# Shaping a minibinder for ribosome-binding factor A

The target is ribosome-binding factor A from Bacteroidota.

Target sequence: MSTIRQQRVAKEVQKELAEFFRMNAASIVGAVMVSVTTVRISADLKIAKVYISFFPAKDKKALLEKVKEAAKYIRGEIGKKLRHQLRYIPELHFYLDDTLDEAEKIEQLLKE

Starting binder: RRRLRRRLRRLLRELRAIRRNYEQYLRLLRRHDDGDDDDDDDDDTFDPLDDLIDAIDRIQRKYTDIVQAIVSIAYELLA

Modelled complex:
């Protein structure tokens, strides 16, 4: 269970990442919408696990690898804004998120 | 519970509609790039490419909000 401090950092990181991807995703992954679904911050506030979803998503693993290759760049860019709010900018570790797909499955199963 | 399921269903319908609109705008971008070459661009009153870019940007902002709402509800339903 995360602390209030972890939750606050996670929200700030998520906000800046959402803004970053909205404005810059094309240069990293092309004509694909990148959505940050969840950010989980480590207890020491040094690592951010960032879960992302792609649309359209023909090859999610390849898109994820492109984002991972840009991780230092992304951290640097969001850090320009976050350093006024955070003492340390967490390292970004990116993962695929299935929550939208799971939500669709849940809705399909609940239909009669 | 029932309220959360109704809201999720509504948000998923909106998500599907946003995705369709985005794909349609991508097709329009490809068509515009493919052969609609107009060198006479003196009229700033209406620019179809700028309108398309603005529409895509607005879709991306709305998509982000909808995704966050769906994820939040999904976590509550799965908890």
């Amino acid at each position: 269970m995360s602390t209030i401090r972890q939750q606050r950092v996670a929200k700030e990181v998520q906000k800046e990442l959402a803004e970053f991807f909205r404005m810059n995703a094309a240069s990293i992954v092309g004509a694909v919408m990148v959505s940050v679904t969840t950010v989980r911050i480590s207890a020491d506030l040094k690592i951010a696990k960032v879960y992302i979803s792609f649309f359209p998503a023909k090859d999610k693993k390849a898109l994820l690898e492109k984002v991972k290759e840009a991780a230092k760049y992304i951290r640097g860019e969001i850090g320009k804004k976050l350093r006024h709010q955070l003492r340390y900018i967490p390292e970004l570790h990116f993962y695929l998120d299935d929550t939208l797909d799971e939500a669709e499955k849940i809705e399909q199963l609940l239909k009669e | 519970r029932r309220r959360l399921r109704r809201r999720l269903r509504r948000l998923l319908r909106e998500l599907r509609a946003i995705r369709r609109n985005y794909e349609q705008y991508l097709r329009l971008l490809r068509r515009h790039d493919d052969g609609d070459d107009d060198d006479d661009d003196d009229d700033d009153t209406f620019d179809p490419l700028d309108d398309l870019i603005d529409a895509i940007d607005r879709i991306q902002r709305k998509y982000t909000d909808i995704v966050q709402a769906i994820v939040s509800i999904a976590y509550e339903l799965l908890a």

Each verdict on binding comes from a computed assessment of predicted structures, with nothing measured.

## Step 1: p.Arg61Gln and p.Val67Asn

With p.Arg61Gln and p.Val67Asn, both in helix 2, the binder is predicted to bind worse than the starting design, our first reference. Arg61 originally lies against target Arg22, and Val67 against target Ser35 and Leu100. The variant cannot be placed reliably. A polar amide may suit that leucine poorly, but the two changes cannot be separated.

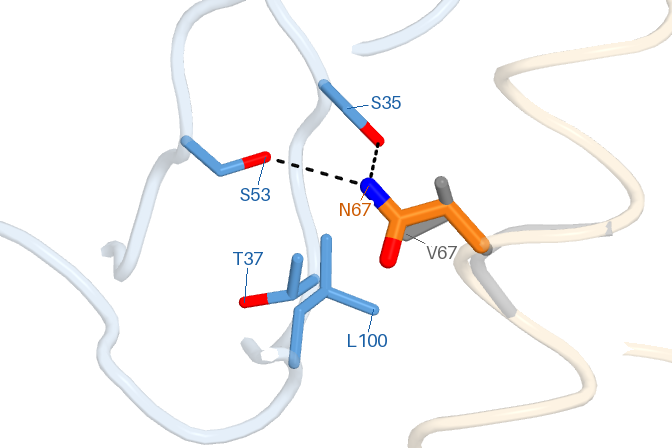
The p.Val67Asn site, with the old side chain in gray, the new one in orange, and target Ser35, Thr37, Ser53 and Leu100 in blue. Each close-up shows one of several predicted models, with close polar atoms joined by dashes; the description keeps to bonds found in a majority of the models.

## Step 2: p.Ile70Glu

The calculation disfavors p.Ile70Glu in helix 2. Isoleucine rests against target Leu100, whereas the glutamate variant has no dependable position on the target. Burying a charge beside a leucine is probably costly.

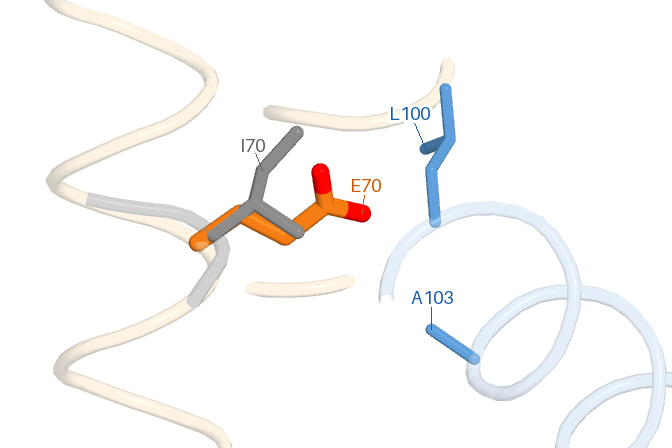
The p.Ile70Glu change beside target Leu100 and Ala103.

## Step 3: p.Thr64Asn

In helix 2, p.Thr64Asn is predicted to boost binding and becomes part of the reference. Threonine makes no consistent contact, while asparagine hydrogen-bonds to target Ser35. Its longer polar reach seems to outweigh the loss of a hydrogen bond between binder Gln68 and target Gln14.

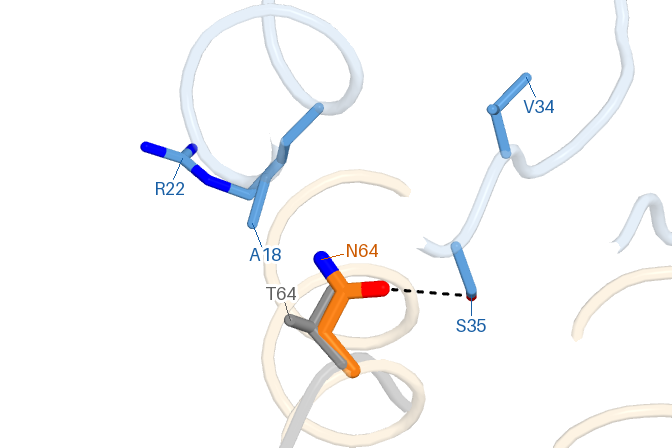
The p.Thr64Asn change among target Ala18, Arg22, Val34 and Ser35.

## Step 4: p.Tyr63Trp

With p.Tyr63Trp in helix 2, the design is much less likely to bind, by the model. Tyrosine leans on Met33 in a target strand, but tryptophan yields no trustworthy complex. Its larger double ring may not fit there.

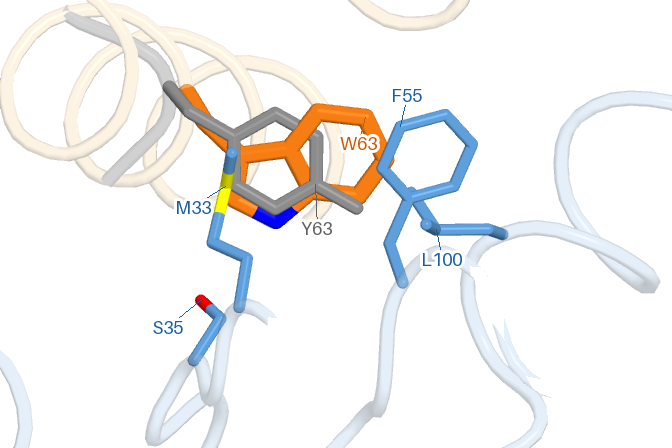
The p.Tyr63Trp change with target Met33, Ser35, Phe55 and Leu100.

## Step 5: p.Ala74Val

The calculation favors p.Ala74Val in helix 2, and the reference adopts it. Alanine only grazes Thr99 and Ala103 on a target helix; valine settles against both, apparently filling spare room. Binder Leu8 and Leu15 also gain contacts with target Ile106 and Leu100, respectively, though binder Arg9 loses a salt bridge to target Glu107.

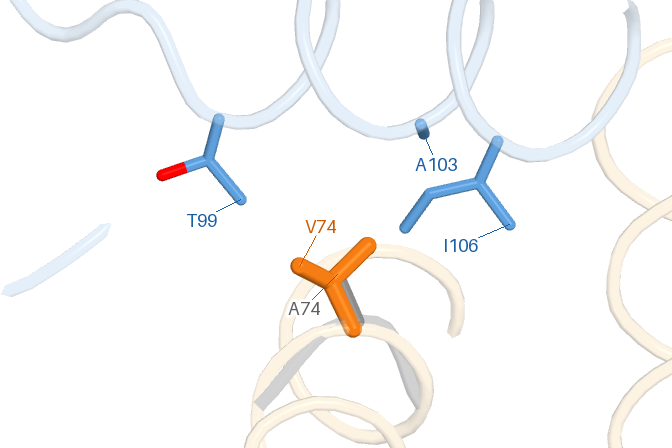
The p.Ala74Val change near target Thr99, Ala103 and Ile106.

## Step 6: p.Leu8Val and p.Arg16Thr

Together, p.Leu8Val and p.Arg16Thr in helix 1 are predicted to diminish binding sharply. Leu8 reaches target Ile106, whereas valine merely brushes target Ala103. Threonine gives up Arg16's salt bridges to target Glu104 and Glu107, although binder Arg9 regains its bridge to the latter. Lost hydrophobic contact and lost charge pairing could both contribute.

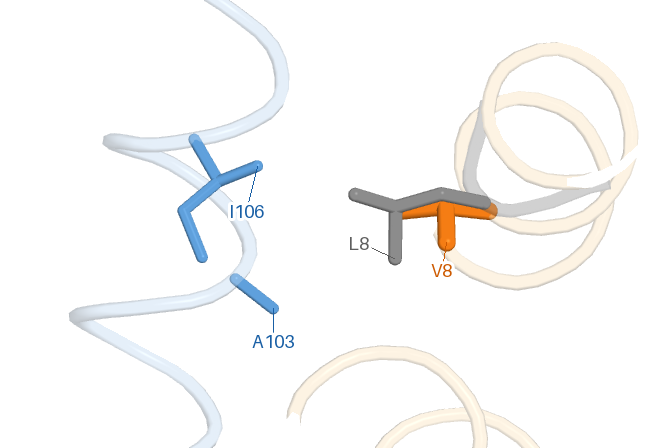
The p.Leu8Val change beside target Ala103 and Ile106.

## Step 7: p.Glu23Pro and p.Tyr63Phe

A design carrying p.Glu23Pro and p.Tyr63Phe is predicted to bind far worse. In helix 1, proline loses Glu23's contact with target Phe55, and neighboring binder Tyr22 lets go of target Phe55 and Pro56. Phe63 keeps target Met33 and adds Val34, Ser35 and Phe55, so extra contacts are no guarantee. Proline may distort the helix, but removing the tyrosine hydroxyl could also matter.

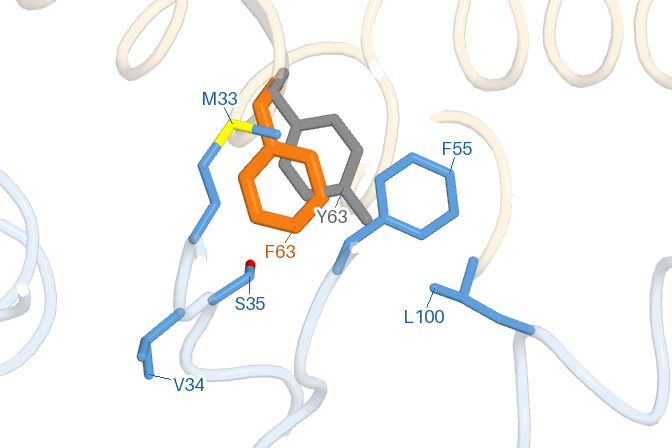
The p.Tyr63Phe change among target Met33, Val34, Ser35, Phe55 and Leu100.

## Step 8: p.Arg19Lys

By the model, p.Arg19Lys in helix 1 makes binding less likely. Both side chains are positive and both touch target Phe55, so the contacts do not explain the result. Arginine's flat guanidinium group may sit better against an aromatic ring.

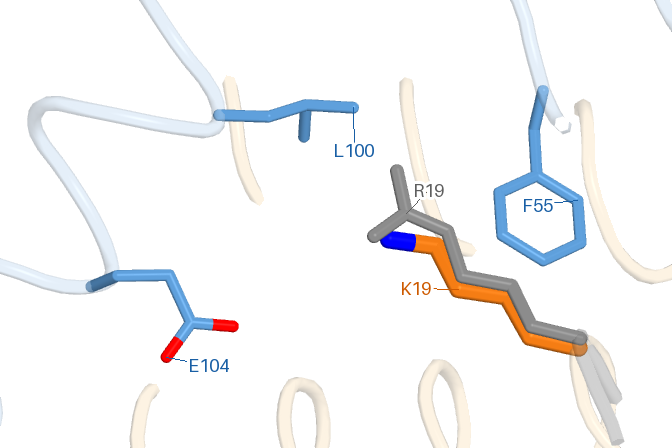
The p.Arg19Lys change with target Phe55, Leu100 and Glu104.

## Step 9: p.Ile70Met

The change p.Ile70Met is strongly disfavored by the calculation. Either residue contacts target Leu100, while target Glu107 switches its salt bridge from binder Arg16 to Arg9. That hardly explains so large an effect. Since glutamate also fares poorly here, isoleucine's branched, nonpolar shape may be important.

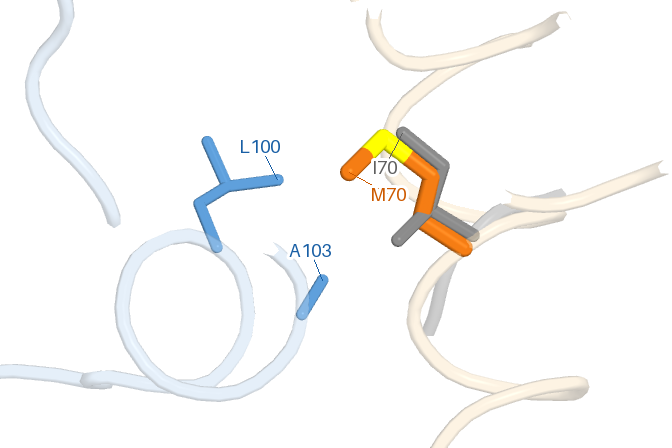
The p.Ile70Met change next to target Leu100 and Ala103.

## Step 10: p.Gln60Asn and p.Asn64Gln

Pairing p.Gln60Asn with p.Asn64Gln in helix 2 gives a design predicted to bind better, which becomes the reference. Asn60 keeps target Met33 but leaves target Arg22, and binder Leu15 leaves target Leu100. Gln64 retains the hydrogen bond to target Ser35, nestles against that residue and adds a bond to the backbone of target Val34. The longer amide plausibly suits this strand, though neither change is tested alone.

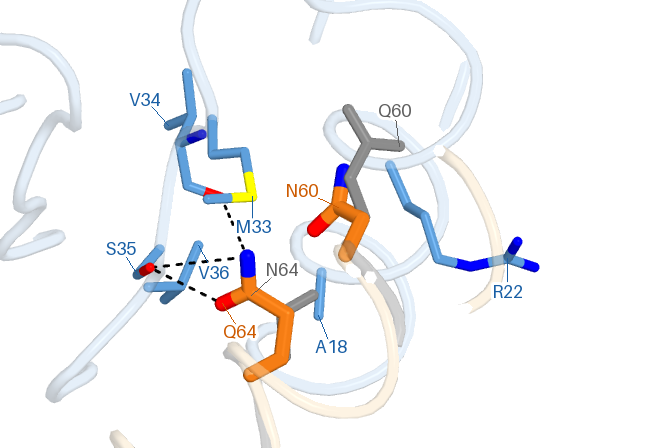
The p.Gln60Asn and p.Asn64Gln changes with target Ala18, Arg22 and Met33 through Val36.

## Step 11: p.Tyr22Phe

In helix 1, p.Tyr22Phe is predicted to diminish binding. Phenylalanine keeps tyrosine's contacts with target Met33, Phe55 and Pro56 and adds Ala31 and Val32, but binder Gln64 loses its hydrogen bond to target Ser35. The hydroxyl may help seat the binder.

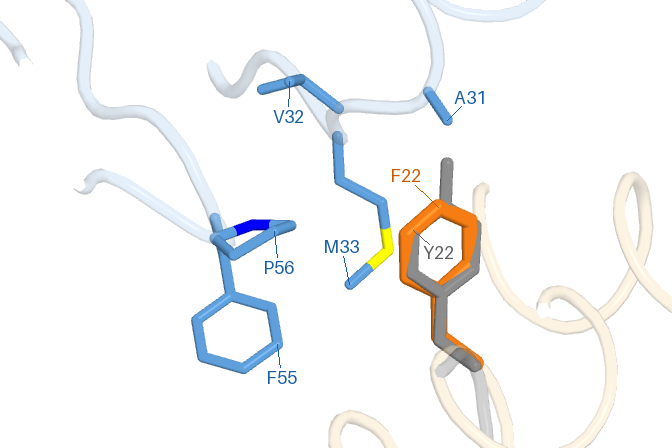
The p.Tyr22Phe change among target Ala31, Val32, Met33, Phe55 and Pro56.

## Step 12: p.Arg19Met and p.Asn60Gln

The model rates a design with p.Arg19Met and p.Asn60Gln much less likely to bind. Methionine still touches target Phe55, and Gln60 recovers target Arg22. Binder Gln64 shifts its backbone bond from target Val34 to Val36, while binder Gln68 loses a bond to target Gln14. Either the missing guanidinium or the rearranged hydrogen bonds could be responsible.

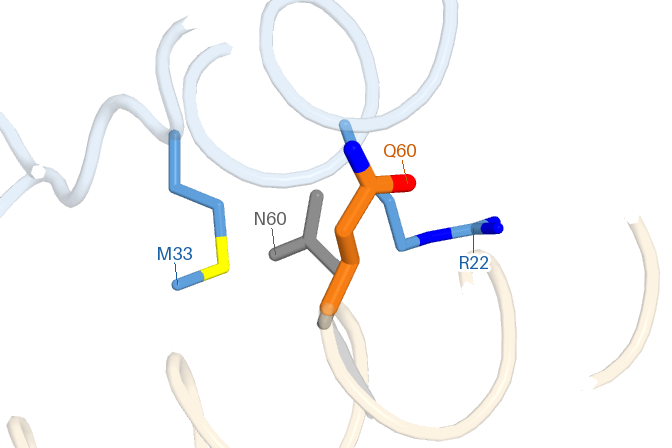
The p.Asn60Gln change beside target Arg22 and Met33.

## Step 13: p.Tyr22Glu

With p.Tyr22Glu, the design is predicted to bind far worse. Glutamate keeps target Met33 but loses Phe55 and Pro56, and binder Gln64 trades its bonds to target Val34 and Ser35 for one to the Val36 backbone. This nonpolar patch appears to prefer a ring to a charge.

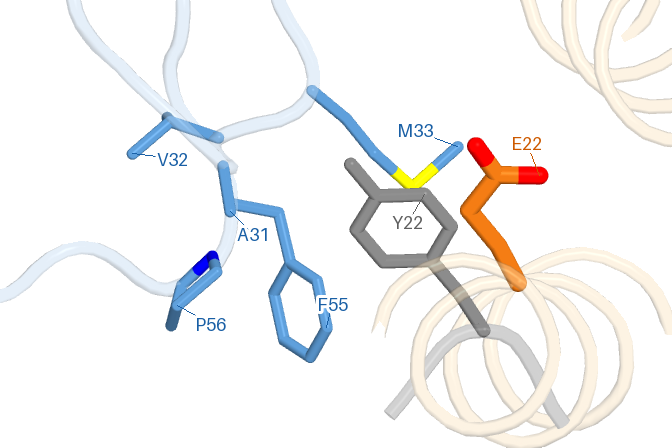
The p.Tyr22Glu change with target Ala31, Val32, Met33, Phe55 and Pro56.

## Step 14: p.Arg9Gln and p.Arg19Glu

The helix 1 pair p.Arg9Gln and p.Arg19Glu is disfavored by the calculation. Arg9 lies against target Glu107, which glutamine only skims, while Glu19 maintains contact with target Phe55. Both changes remove a positive charge, and this step cannot tell their effects apart.

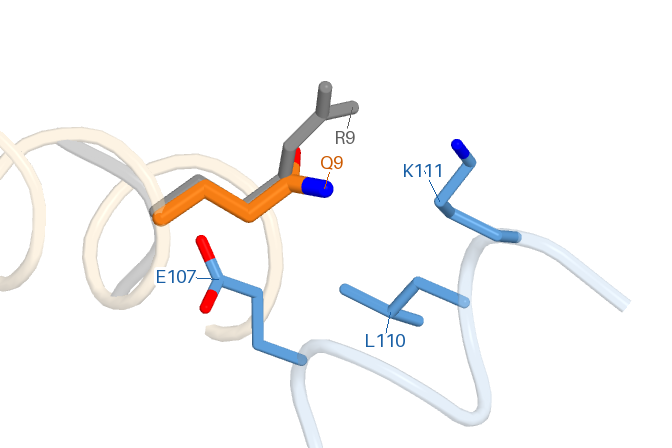
The p.Arg9Gln change near target Glu107, Leu110 and Lys111.

## Step 15: p.Leu12Lys and p.Tyr22Phe

Combining p.Leu12Lys and p.Tyr22Phe in helix 1 is predicted to diminish binding greatly. In the reference, Leu12 covers target Ala103 and Glu107; the variant has no reliable bound arrangement. Because p.Tyr22Phe alone costs less, lysine probably adds harm, perhaps by burying its charge against the alanine.

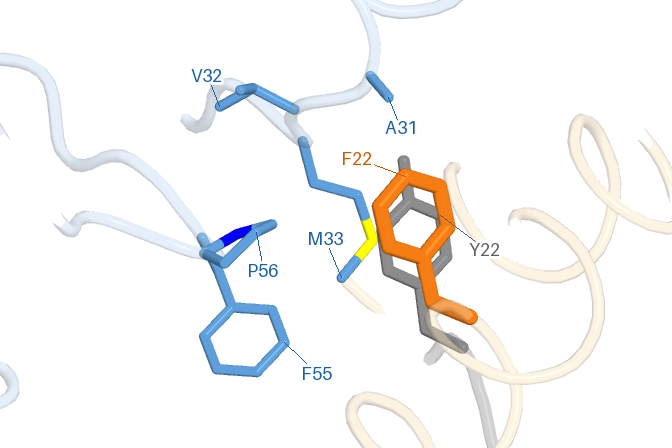
The p.Tyr22Phe site alongside target Ala31, Val32, Met33, Phe55 and Pro56.

## Step 16: p.Arg9Gln

On its own, p.Arg9Gln leaves predicted binding about the same and is not kept. Arginine's contact with target Glu107 gives way to glancing touches on Glu107 and Leu110. This tolerance points to p.Arg19Glu as the likely problem in step 14.

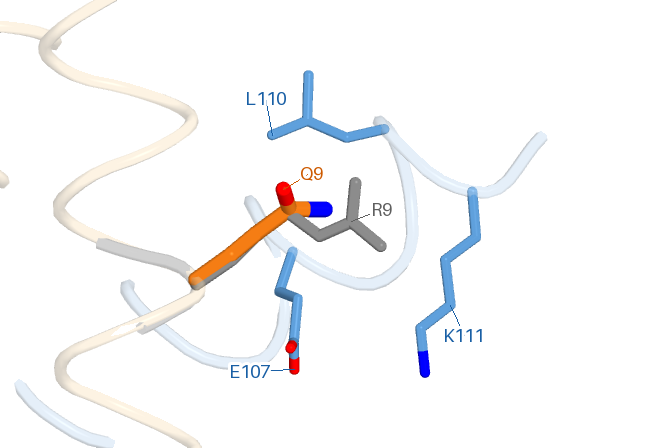
The p.Arg9Gln site with target Glu107, Leu110 and Lys111.

## Step 17: p.Arg16Gln

After p.Arg16Gln, the design is less likely to bind, by the model. Salt bridges to target Glu104 and Glu107 dwindle to a faint touch on Glu104. Binder Arg9 picks up a bridge to Glu107, but apparently cannot replace a positive charge that reaches both acids.

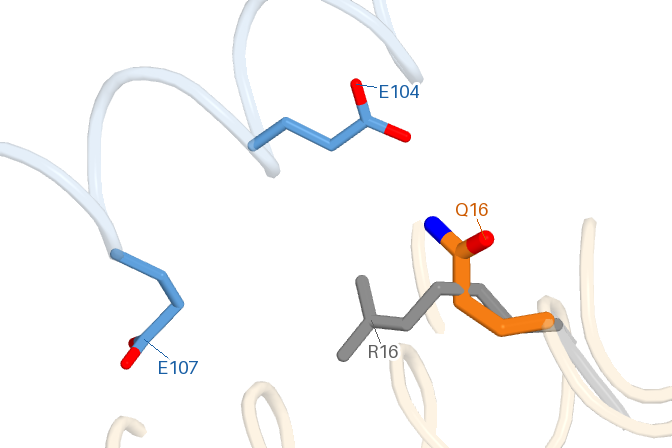
The p.Arg16Gln change beside target Glu104 and Glu107.

## Step 18: p.Tyr63Arg

The calculation strongly disfavors p.Tyr63Arg. Arginine keeps target Met33 and hydrogen-bonds to target Ser35 and the Val34 backbone. Binder Gln64 loses those same partners and moves to the backbone of target Val36. The new bonds seem to displace existing ones while bringing a charge into largely nonpolar surroundings.

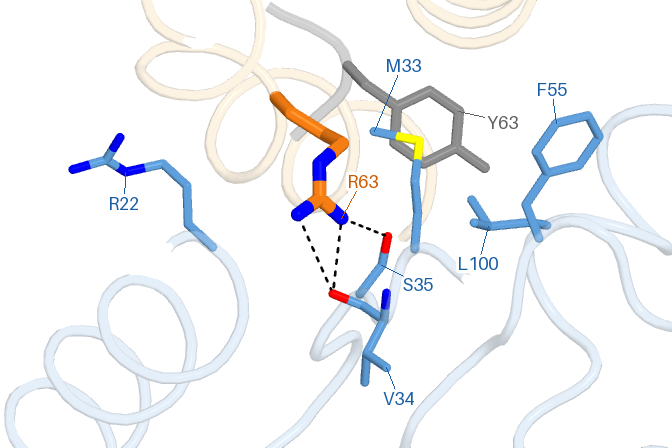
The p.Tyr63Arg change among target Arg22, Met33, Val34, Ser35, Phe55 and Leu100.

## Step 19: p.Leu12Val and p.Glu23Leu

Together, p.Leu12Val and p.Glu23Leu in helix 1 are predicted to boost binding, and both enter the reference. Val12 preserves contact with target Ala103 and Glu107, while Leu23 keeps target Phe55 and adds Pro56. Binder Tyr22 gains a hydrogen bond to the backbone of target Ala31, and binder Arg9 bridges to target Glu107 and touches Leu110. Leucine plausibly suits the nonpolar patch better than glutamate, but the credit belongs to the pair.

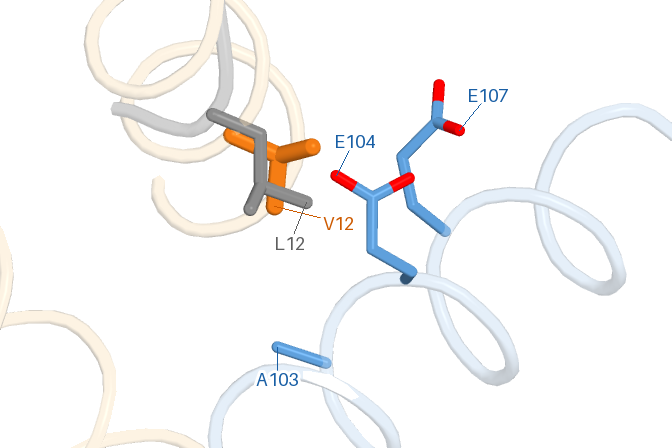
The p.Leu12Val change near target Ala103, Glu104 and Glu107.

## What this target wants from a binder

The best design, from step 19, carries p.Leu12Val, p.Glu23Leu, p.Gln60Asn, p.Thr64Gln and p.Ala74Val. It is predicted to bind far better than the start, with a confidently modelled interface.

Final binder: RRRLRRRLRRLVRELRAIRRNYLQYLRLLRRHDDGDDDDDDDDDTFDPLDDLIDAIDRINRKYQDIVQAIVSIVYELLA

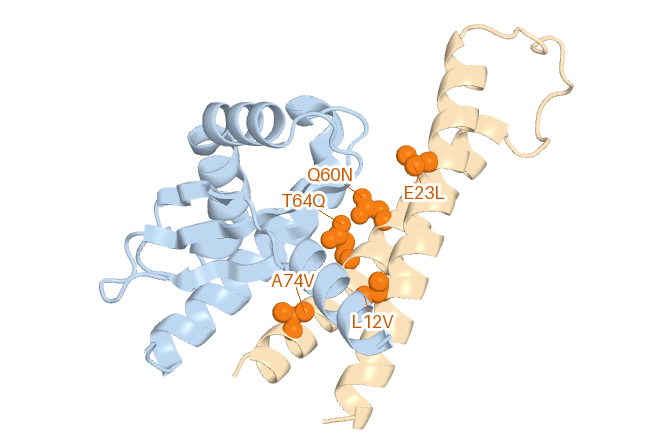
The whole final complex, with the target in pale blue, the binder in pale orange and side chains that differ from the start as orange spheres.

Along the target helix bearing Leu100, Ala103 and Ile106, the predictions favor closely fitting nonpolar side chains: binder Ile70 and Val74, with less direct evidence for Leu8, Val12 and Val67. Target Glu104 and Glu107 call for arginine at binder position 16, while position 9 tolerates glutamine.

Around target Met33, Phe55 and Pro56, the calculations prefer binder Tyr22, Tyr63 and Arg19, and probably Leu23. The target strand at Val34 and Ser35 appears to reward a hydrogen-bonding amide at binder position 64.

The predictions argue against glutamate at binder positions 22 and 70, arginine or tryptophan at 63, and, more tentatively, lysine at 12, glutamate at 19 and proline at 23. Even conservative swaps deserve caution: p.Arg19Lys, p.Tyr22Phe and p.Ile70Met all keep their own target contacts yet lower predicted binding.